The target is uS9, a protein of the small ribosomal subunit in bacteria. Its binding site combines a partly hydrophobic helical surface with exposed backbone and several positively charged side chains.

Target sequence: MKYYGTGRRKSAVAKVWLVPGQGKITINKKDASDYFGRKVLEVLIQQPFEQTETLGKYDVIAQVSGGGISGQAGAVRHGIARALLEVDTEFRIPLKRAGFLTRDPRVKERRKYGLKKARKAPQFSKR

The starting binder is a 64-residue miniprotein with two helices: MSEEEKEQVETVDEMADMVERMMDELVEVAEAASGVKAKELIRIWNRLWQLQGDLERWVEENAQ

Predicted structure:
């Protein structure tokens, strides 16, 4: 099963897929160590797995573009955190407390649909 | 938007770029540091990351 999330920071955009595996991280077809060339950035992008106690349970496949290397690392981390929400919604609490779920920019329409509670249109901004 | 408001947005956007450059430099220092010092610098990096996000949100809110 494959879990998907996007992340972004400044001009950096990351598309992230999580697949059950052994903790291998591939970014733009390269090992994360080869891509970033900095152990610190590898540590940073793995922090969401530490907070959810899932280290070593998923391989990461990421496509990242734009921004600088710190922005790209942050975008990847953001995408991993959002993909982990697809794994288990209970991960939201530790991920949010750790600050890995960035507040969205003011988005007039949230793409989130999952519950059939009140069908709200107030923030939908239908022009 | 007034000329003054345009300048404000541009200034804050430039500040977000400066923060990113600080974060990149901080990575270099942390990479060379011992484990304890590297962890301290990583915590600082995370605070800069949050600050940059706040600056970018302000820019997005005020550039519309």
């Amino acid at each position: 099963m494959k879990y998907y999330g996007t992340g972004r920071r400044k001009s950096a955009v990351a598309k992230v897929w999580l697949v059950p595996g052994q903790g291998k991280i591939t970014i733009n077809k390269k090992d994360a160590s080869d891509y970033f060339g900095r152990k610190v950035l590898e540590v940073l992008i793995q922090q969401p797995f530490e907070q959810t106690e899932t280290l070593g349970k998923y391989d990461v496949i990421a496509q990242v573009s734009g921004g600088g290397i710190s922005g790209q690392a942050g975008a990847v981390r953001h995408g991993i955190a959002r993909a982990l929400l697809e794994v288990d919604t209970e991960f939201r609490i530790p991920l949010k407390r750790a600050g890995f779920l960035t507040r969205d920019p003011r988005v007039k329409e949230r793409r989130k649909y999952g519950l059939k509670k009140a069908r709200k249109a107030p923030q939908f901004s239908k022009r | 938007m007034s000329e003054e408001e345009k300048e404000q947005v541009e200034t804050v956007d430039e500040m977000a770029d400066m923060v990113e450059r600080m974060m990149d430099e901080l990575v270099e220092v942390a990479e060379a540091a011992s484990g304890v010092k590297a962890k301290e610098l990583i915590r600082i990096w995370n605070r800069l990351w949050q600050l940059q996000g706040d600056l970018e949100r302000w820019v997005e809110e005020n550039a519309q």

On the target, Arg9 and Lys10 form one basic patch and Arg38 and Lys39 another. Val40, Leu41 and Leu44 offer hydrophobic surface, and a glycine-rich stretch runs from Gly68 to Gly74. The structures and binding effects described here, however plausible, are predictions and have not been measured.

The first variant carries E60R, in the binder's second helix. In summary, the predicted change is neutral. The binder's Glu60 has no steady partner, and arginine only brushes the target's Arg106 and Lys108. Although binder Trp45 gains a hydrogen bond to target Ser70 and binder Glu56 meets target Arg9, the starting design remains the running best.

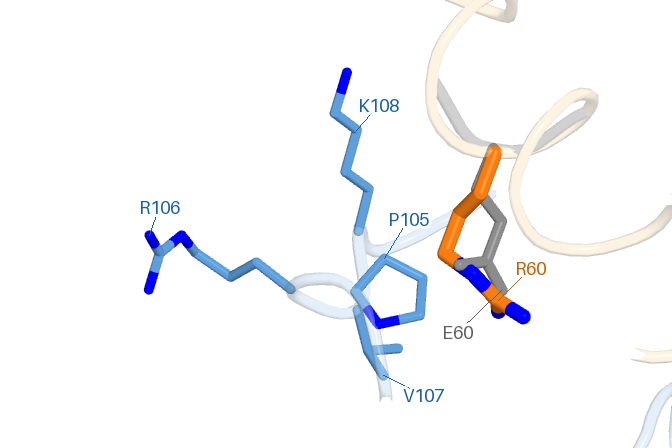
E60R, with the old binder laid onto the new pose, shows the old side chain in gray, the new one in orange, and target residues Pro105 to Lys108 in blue. Each close-up shows one of several predicted models, with close polar atoms joined by dashes; the text goes by what most predictions agree on, which may be fewer bonds.

In the variant with D24I and Q52E, one edit in each helix, the predicted interaction is greatly weakened. The binder's Asp24 hydrogen-bonds to both backbone and side chain of target Ser70, while its Gln52 bonds to target Arg9. Isoleucine cannot supply such side-chain bonds, which may explain the loss, but the variant has no reliable placement and neither edit is isolated.

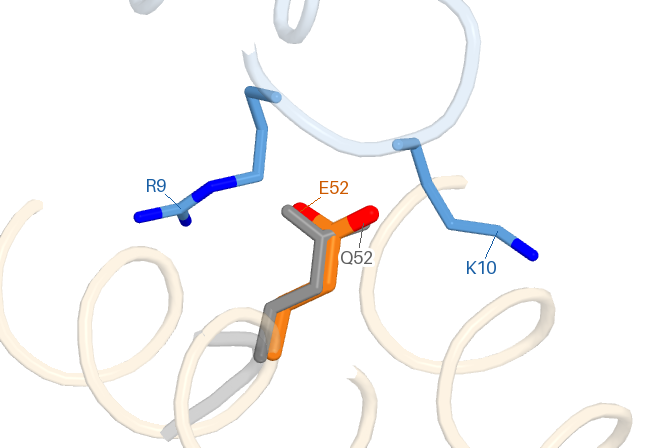
Q52E is laid onto the earlier pose beside target Arg9 and Lys10.

Under A30I and Q50M, again one in each helix, modelled binding is severely impaired. The binder's Ala30 rests against target Val40, whereas its Gln50 only grazes target Gly99. Isoleucine may be too bulky for the space alanine occupies, though the geometry is uncertain and methionine could share the blame.

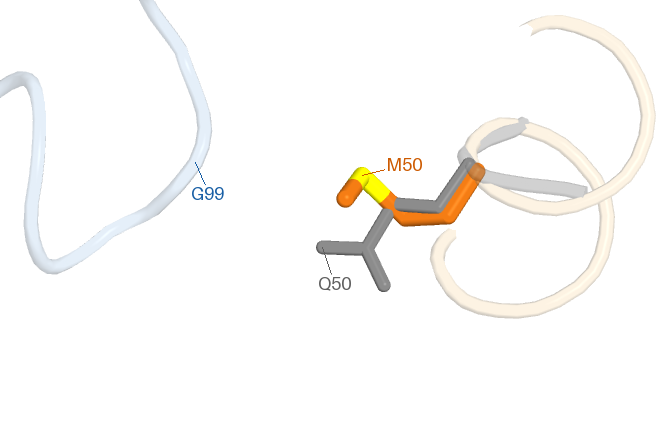
Q50M is laid onto the earlier pose near target Gly99.

It would seem that V27Y, in the first helix, leaves predicted affinity far lower. The binder's Val27 nestles against target Arg38 and Leu41. With tyrosine there, no dependable arrangement emerges, suggesting that a space suited to a compact hydrophobic group cannot take an aromatic ring.

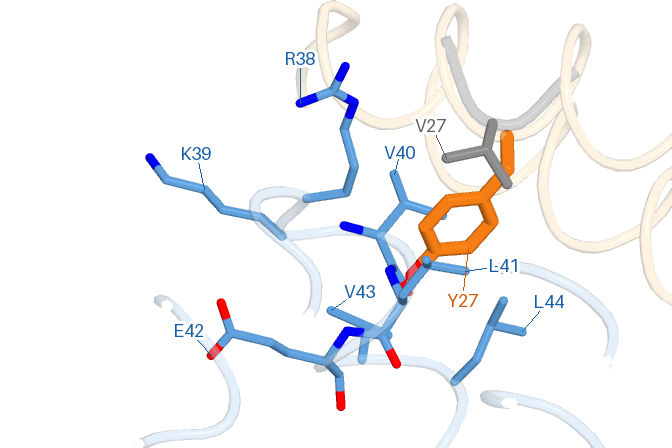
V27Y is laid onto the earlier pose beside target residues Arg38 to Leu44.

Following E20Y in the first helix and R57K in the second, the complex is expected to be much less stable. The binder's Glu20 hydrogen-bonds to the backbone of target Gly68, and its Arg57 scarcely reaches target Arg103. A ring so near the target backbone seems more disruptive than a conservative exchange at the rim, but the variant's position is too uncertain to confirm this.

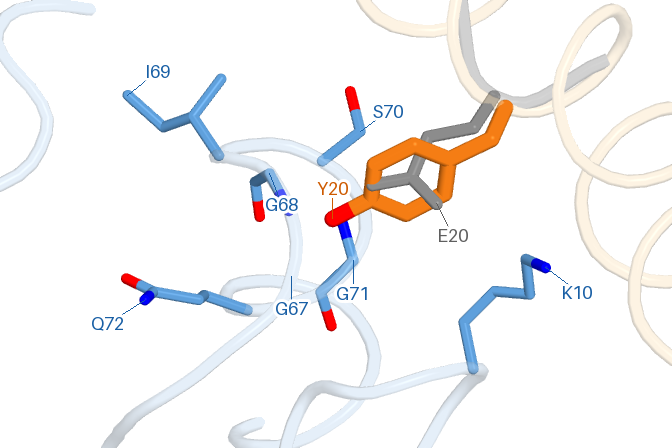
E20Y is laid onto the earlier pose near target Lys10 and Gly67 to Gln72.

Against the running best, R57Q alone likely wins on predicted binding. Like the arginine it replaces, this second-helix glutamine only skims target Arg103, so the contacts do not explain the gain. Removing a positive charge near a target arginine may ease repulsion. R57Q is carried forward.

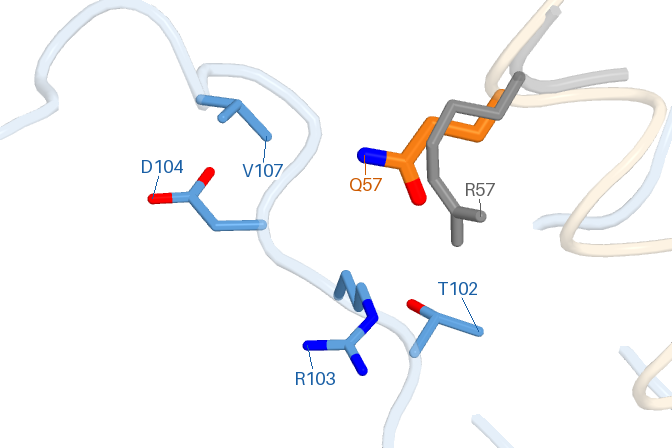
R57Q appears with target Thr102, Arg103, Asp104 and Val107.

For E28Q with E31Y, both in the first helix, the prediction is a large setback. The binder's Glu28 forms a salt bridge with target Arg38. Its Glu31 lies along target Arg38 and Lys39 and hydrogen-bonds to the backbone of Lys39 and Val40. Removing both carboxylates probably loosens the hold on this basic patch, and the variant cannot be placed with confidence.

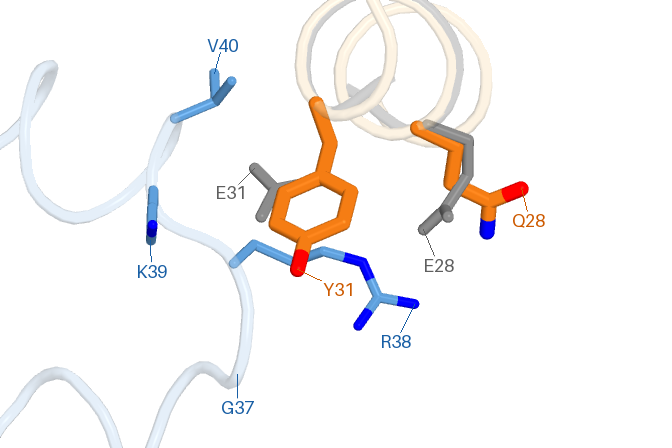
E31Y and E28Q are laid onto the earlier pose beside target Gly37 to Val40.

In the variant with E25R in the first helix and Q50R in the second, the modelled interaction is strengthened. Binder position 25 has no lasting contact before or after, and position 50 stays at the fringe, near target Ala98. The binder shifts, bringing its Ala16 against target Lys10. These contacts neither explain the gain clearly nor single out an edit. Both edits join the running best.

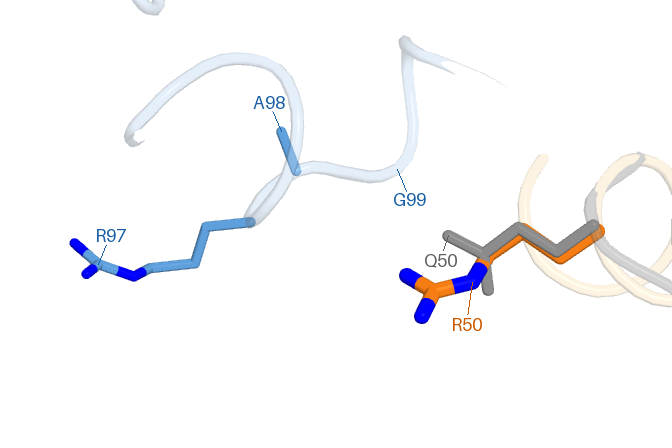
Q50R appears with target Arg97, Ala98 and Gly99.

Under E31F, in the first helix, predicted binding is severely impaired. Phenylalanine cannot accept the hydrogen bonds that binder Glu31 receives from the backbone of target Lys39 and Val40, and no trustworthy pose results. Backbone NH groups at the start of a helix commonly favor an acidic partner, a likely reason this glutamate matters.

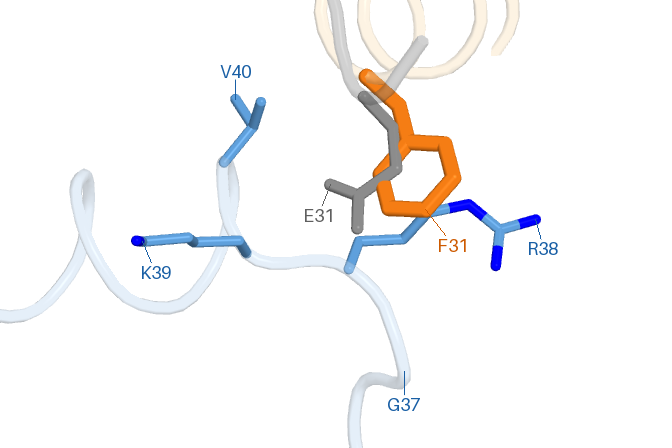
E31F appears with target Gly37, Arg38, Lys39 and Val40.

It would seem that D17S, also in the first helix, leaves computed affinity about where it was. The salt bridge from binder Asp17 to target Lys10 becomes a hydrogen bond from serine. A neutral polar partner may suffice because binder Asp13 also pairs with that lysine. The running best keeps aspartate.

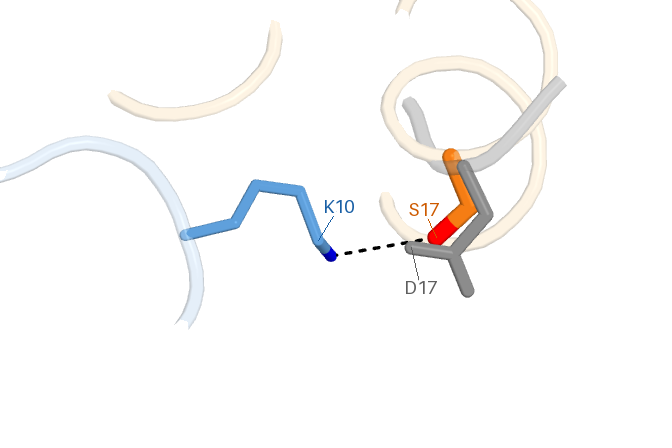
D17S appears with target Lys10.

Following D17F and R50E, one in each helix, the modelled complex is far less stable. The binder's Phe17 loses hold of target Lys10, while its Glu50 remains marginal beside target Ala98. The binder moves, and its Ala16, Met23 and Asn46 lose contact with target Lys10, Ser70 and Gln47, respectively. A new salt bridge from binder Glu60 to target Arg110 does not compensate. Losing a polar partner for the lysine is a plausible cause, although the charge reversal may contribute.

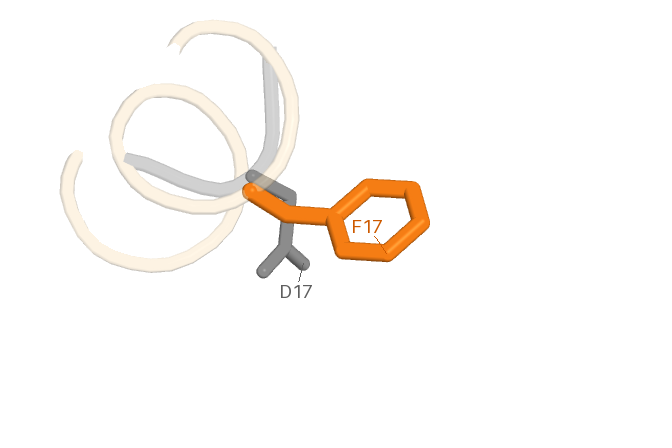
D17F is shown with the old binder laid onto the new pose and no target residue near enough to draw.

Against the running best, E20L in the first helix with W49Y in the second likely wins on computed binding. Binder Glu20, by now bonded to the backbone of target Gly71, gives way to a leucine lying against target Lys10 and Ser70. Binder Tyr49 keeps tryptophan's contacts with target Arg9 and Gly74, and adds hydrogen bonds to Arg9 and the Gly74 backbone.

The pose shifts too. The backbone of binder Met23 and Asp24 now bonds to target Ser70, and Asp24 meets target Ile69, while some contacts with target Arg9 and Lys10 elsewhere disappear. Leucine's nonpolar surface and tyrosine's hydroxyl could each help, and both edits are carried forward.

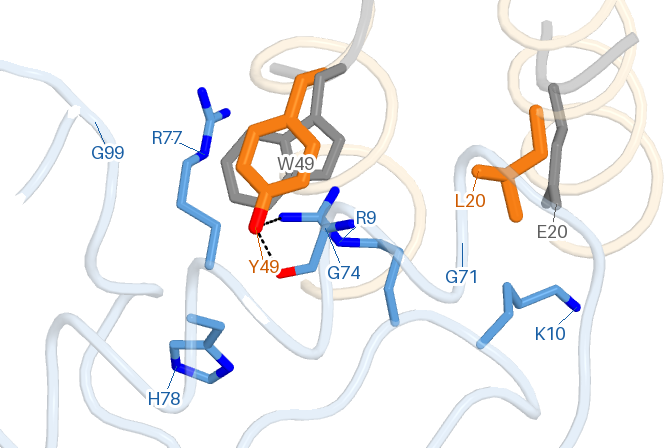
W49Y and E20L appear with target residues including Arg9, Lys10, Gly71 and Gly74.

For Q64Y, at the binder's C-terminus, the prediction is a neutral change. Glutamine is only just in reach of target Arg111, whereas tyrosine leans on target Ala118 and Arg119. Added contact from a presumably mobile chain end may be worth little, and the edit is not kept.

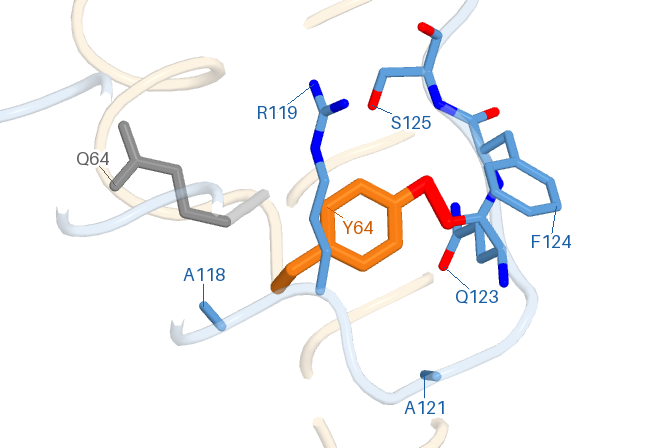
Q64Y, with the old binder laid onto the new pose, appears near target residues including Ala118 and Arg119.

In the variant with E31D and Q52I, one in each helix, the predicted interaction is greatly weakened. Binder Asp31 forms a salt bridge with target Arg38 and retains the Lys39 backbone bond but misses that of Val40, presumably because it is shorter. Binder Ile52 touches target Arg9 without glutamine's hydrogen bond. Despite other new contacts to Arg9, binder Glu28 loses its salt bridge and binder Met23 its bond to target Ser70. Either edit could be responsible.

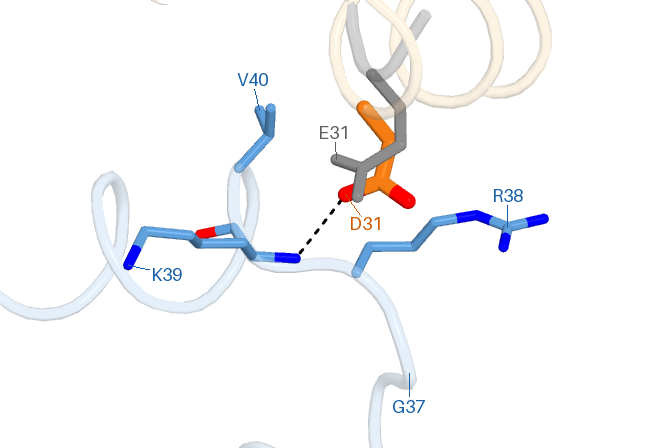
E31D appears with target residues Gly37 to Val40.

Under A16E and V27A, both in the first helix, expected binding is sharply impaired. Binder Glu16 touches target Lys10 more fully than alanine does. Binder Ala27, however, reaches only target Leu41, where valine also meets Arg38 and Ile69. The binder shifts, its Leu20 leaving target Ser70 and its Asp24 leaving Ile69. An underfilled space at position 27 is a reasonable inference, though that edit is not isolated.

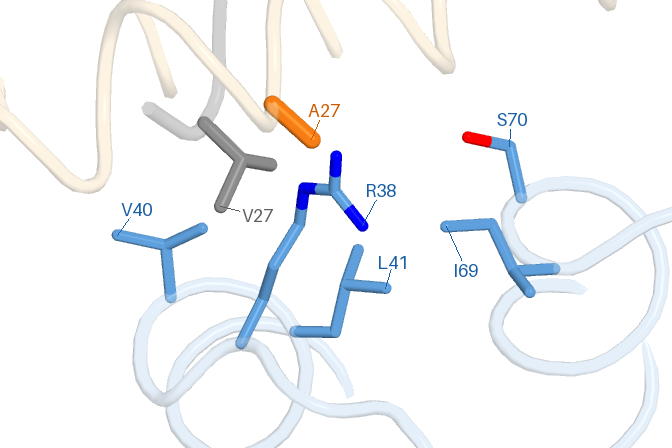
V27A appears with target Arg38, Val40, Leu41, Ile69 and Ser70.

It would seem that Y49Q, in the second helix, leaves modelled affinity much lower. The binder's Tyr49 both covers and hydrogen-bonds to target Arg9 and Gly74, and with glutamine the binder has no well-defined placement. Since tryptophan also supports the interface, a broad ring probably supplies something that a flexible polar side chain cannot.

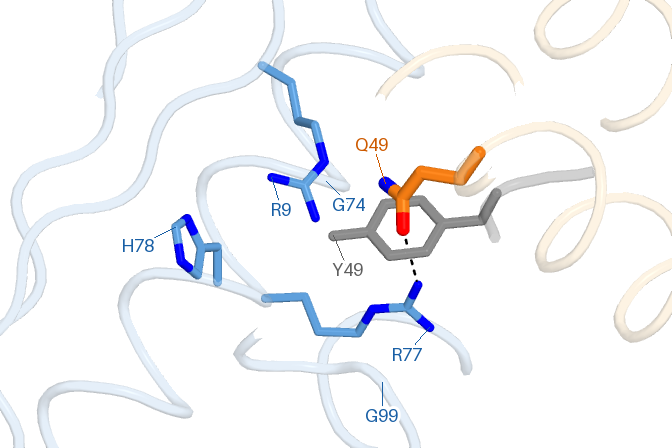
Y49Q appears with target Arg9, Gly74, Arg77, His78 and Gly99.

Following W45I, also in the second helix, the complex is predicted to be far less stable. The binder's Trp45 spans target Leu44 and Ser70 and hydrogen-bonds to the serine. Isoleucine makes only glancing contact with target Val40 and Leu44, and the binder adopts a different pose. Hydrophobicity alone apparently cannot replace the indole's reach and polar NH.

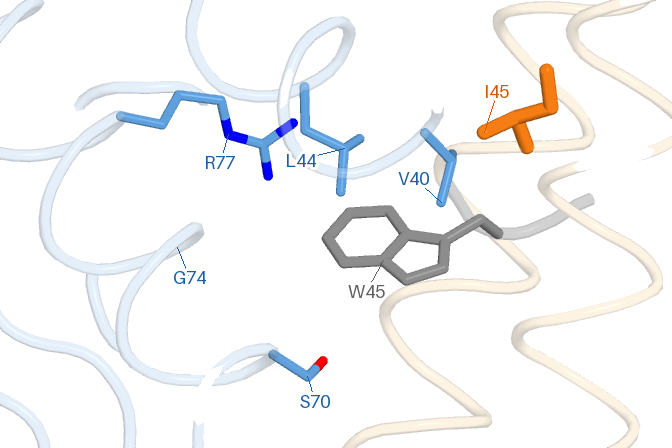
W45I appears with target Val40, Leu44, Ser70, Gly74 and Arg77.

The best design overall carries E20L, E25R, W49Y, Q50R and R57Q, and is predicted to bind far better than the start.

Final sequence: MSEEEKEQVETVDEMADMVLRMMDRLVEVAEAASGVKAKELIRIWNRLYRLQGDLEQWVEENAQ

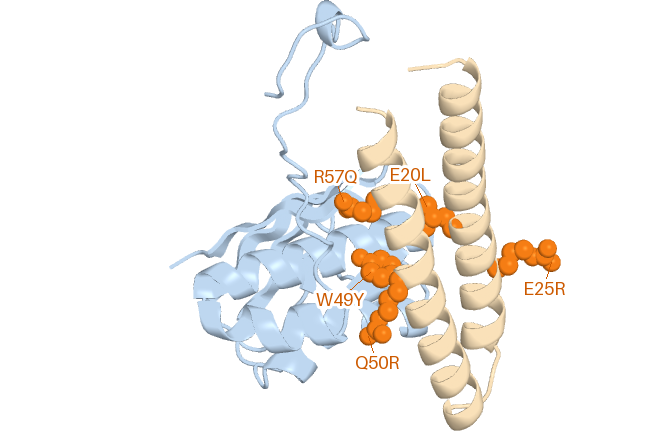
The final complex shows the target in pale blue and the binder in pale orange, with side chains that differ from the start as orange spheres.

For this target, the predictions favor a closely fitted hydrophobic center flanked by acidic and polar groups. On the binder's second helix, they favor large rings that can also hydrogen-bond: Trp45 against target Leu44 and Ser70, and Tyr49 against target Arg9 and Gly74. The binder's Val27, Ala30 and Ile42 cover the hydrophobic surface around target Val40 and Leu41. Its Leu20, Met23 and Asp24 surround target Ser70, although leucine's benefit is seen only together with Tyr49.

At the flanks, the favored binder offers Glu31 to the backbone of target Lys39 and Val40, Glu28 to target Arg38, and Asn46 to target Gln47 and Arg77. Its Asp13, Asp17, Gln52 and Glu56 engage target Arg9 and Lys10, with serine tolerated at 17. Rim positions can matter without clear contacts, as the preference for glutamine over arginine at binder position 57 suggests.

The predictions argue most directly against aromatic rings at binder positions 27 and 31, and against removing the rings at 45 and 49. Paired edits add more tentative warnings against shrinking Val27, enlarging Ala30, shortening Glu31, putting a ring at 17 or 20, and making Asp24 or Gln52 hydrophobic.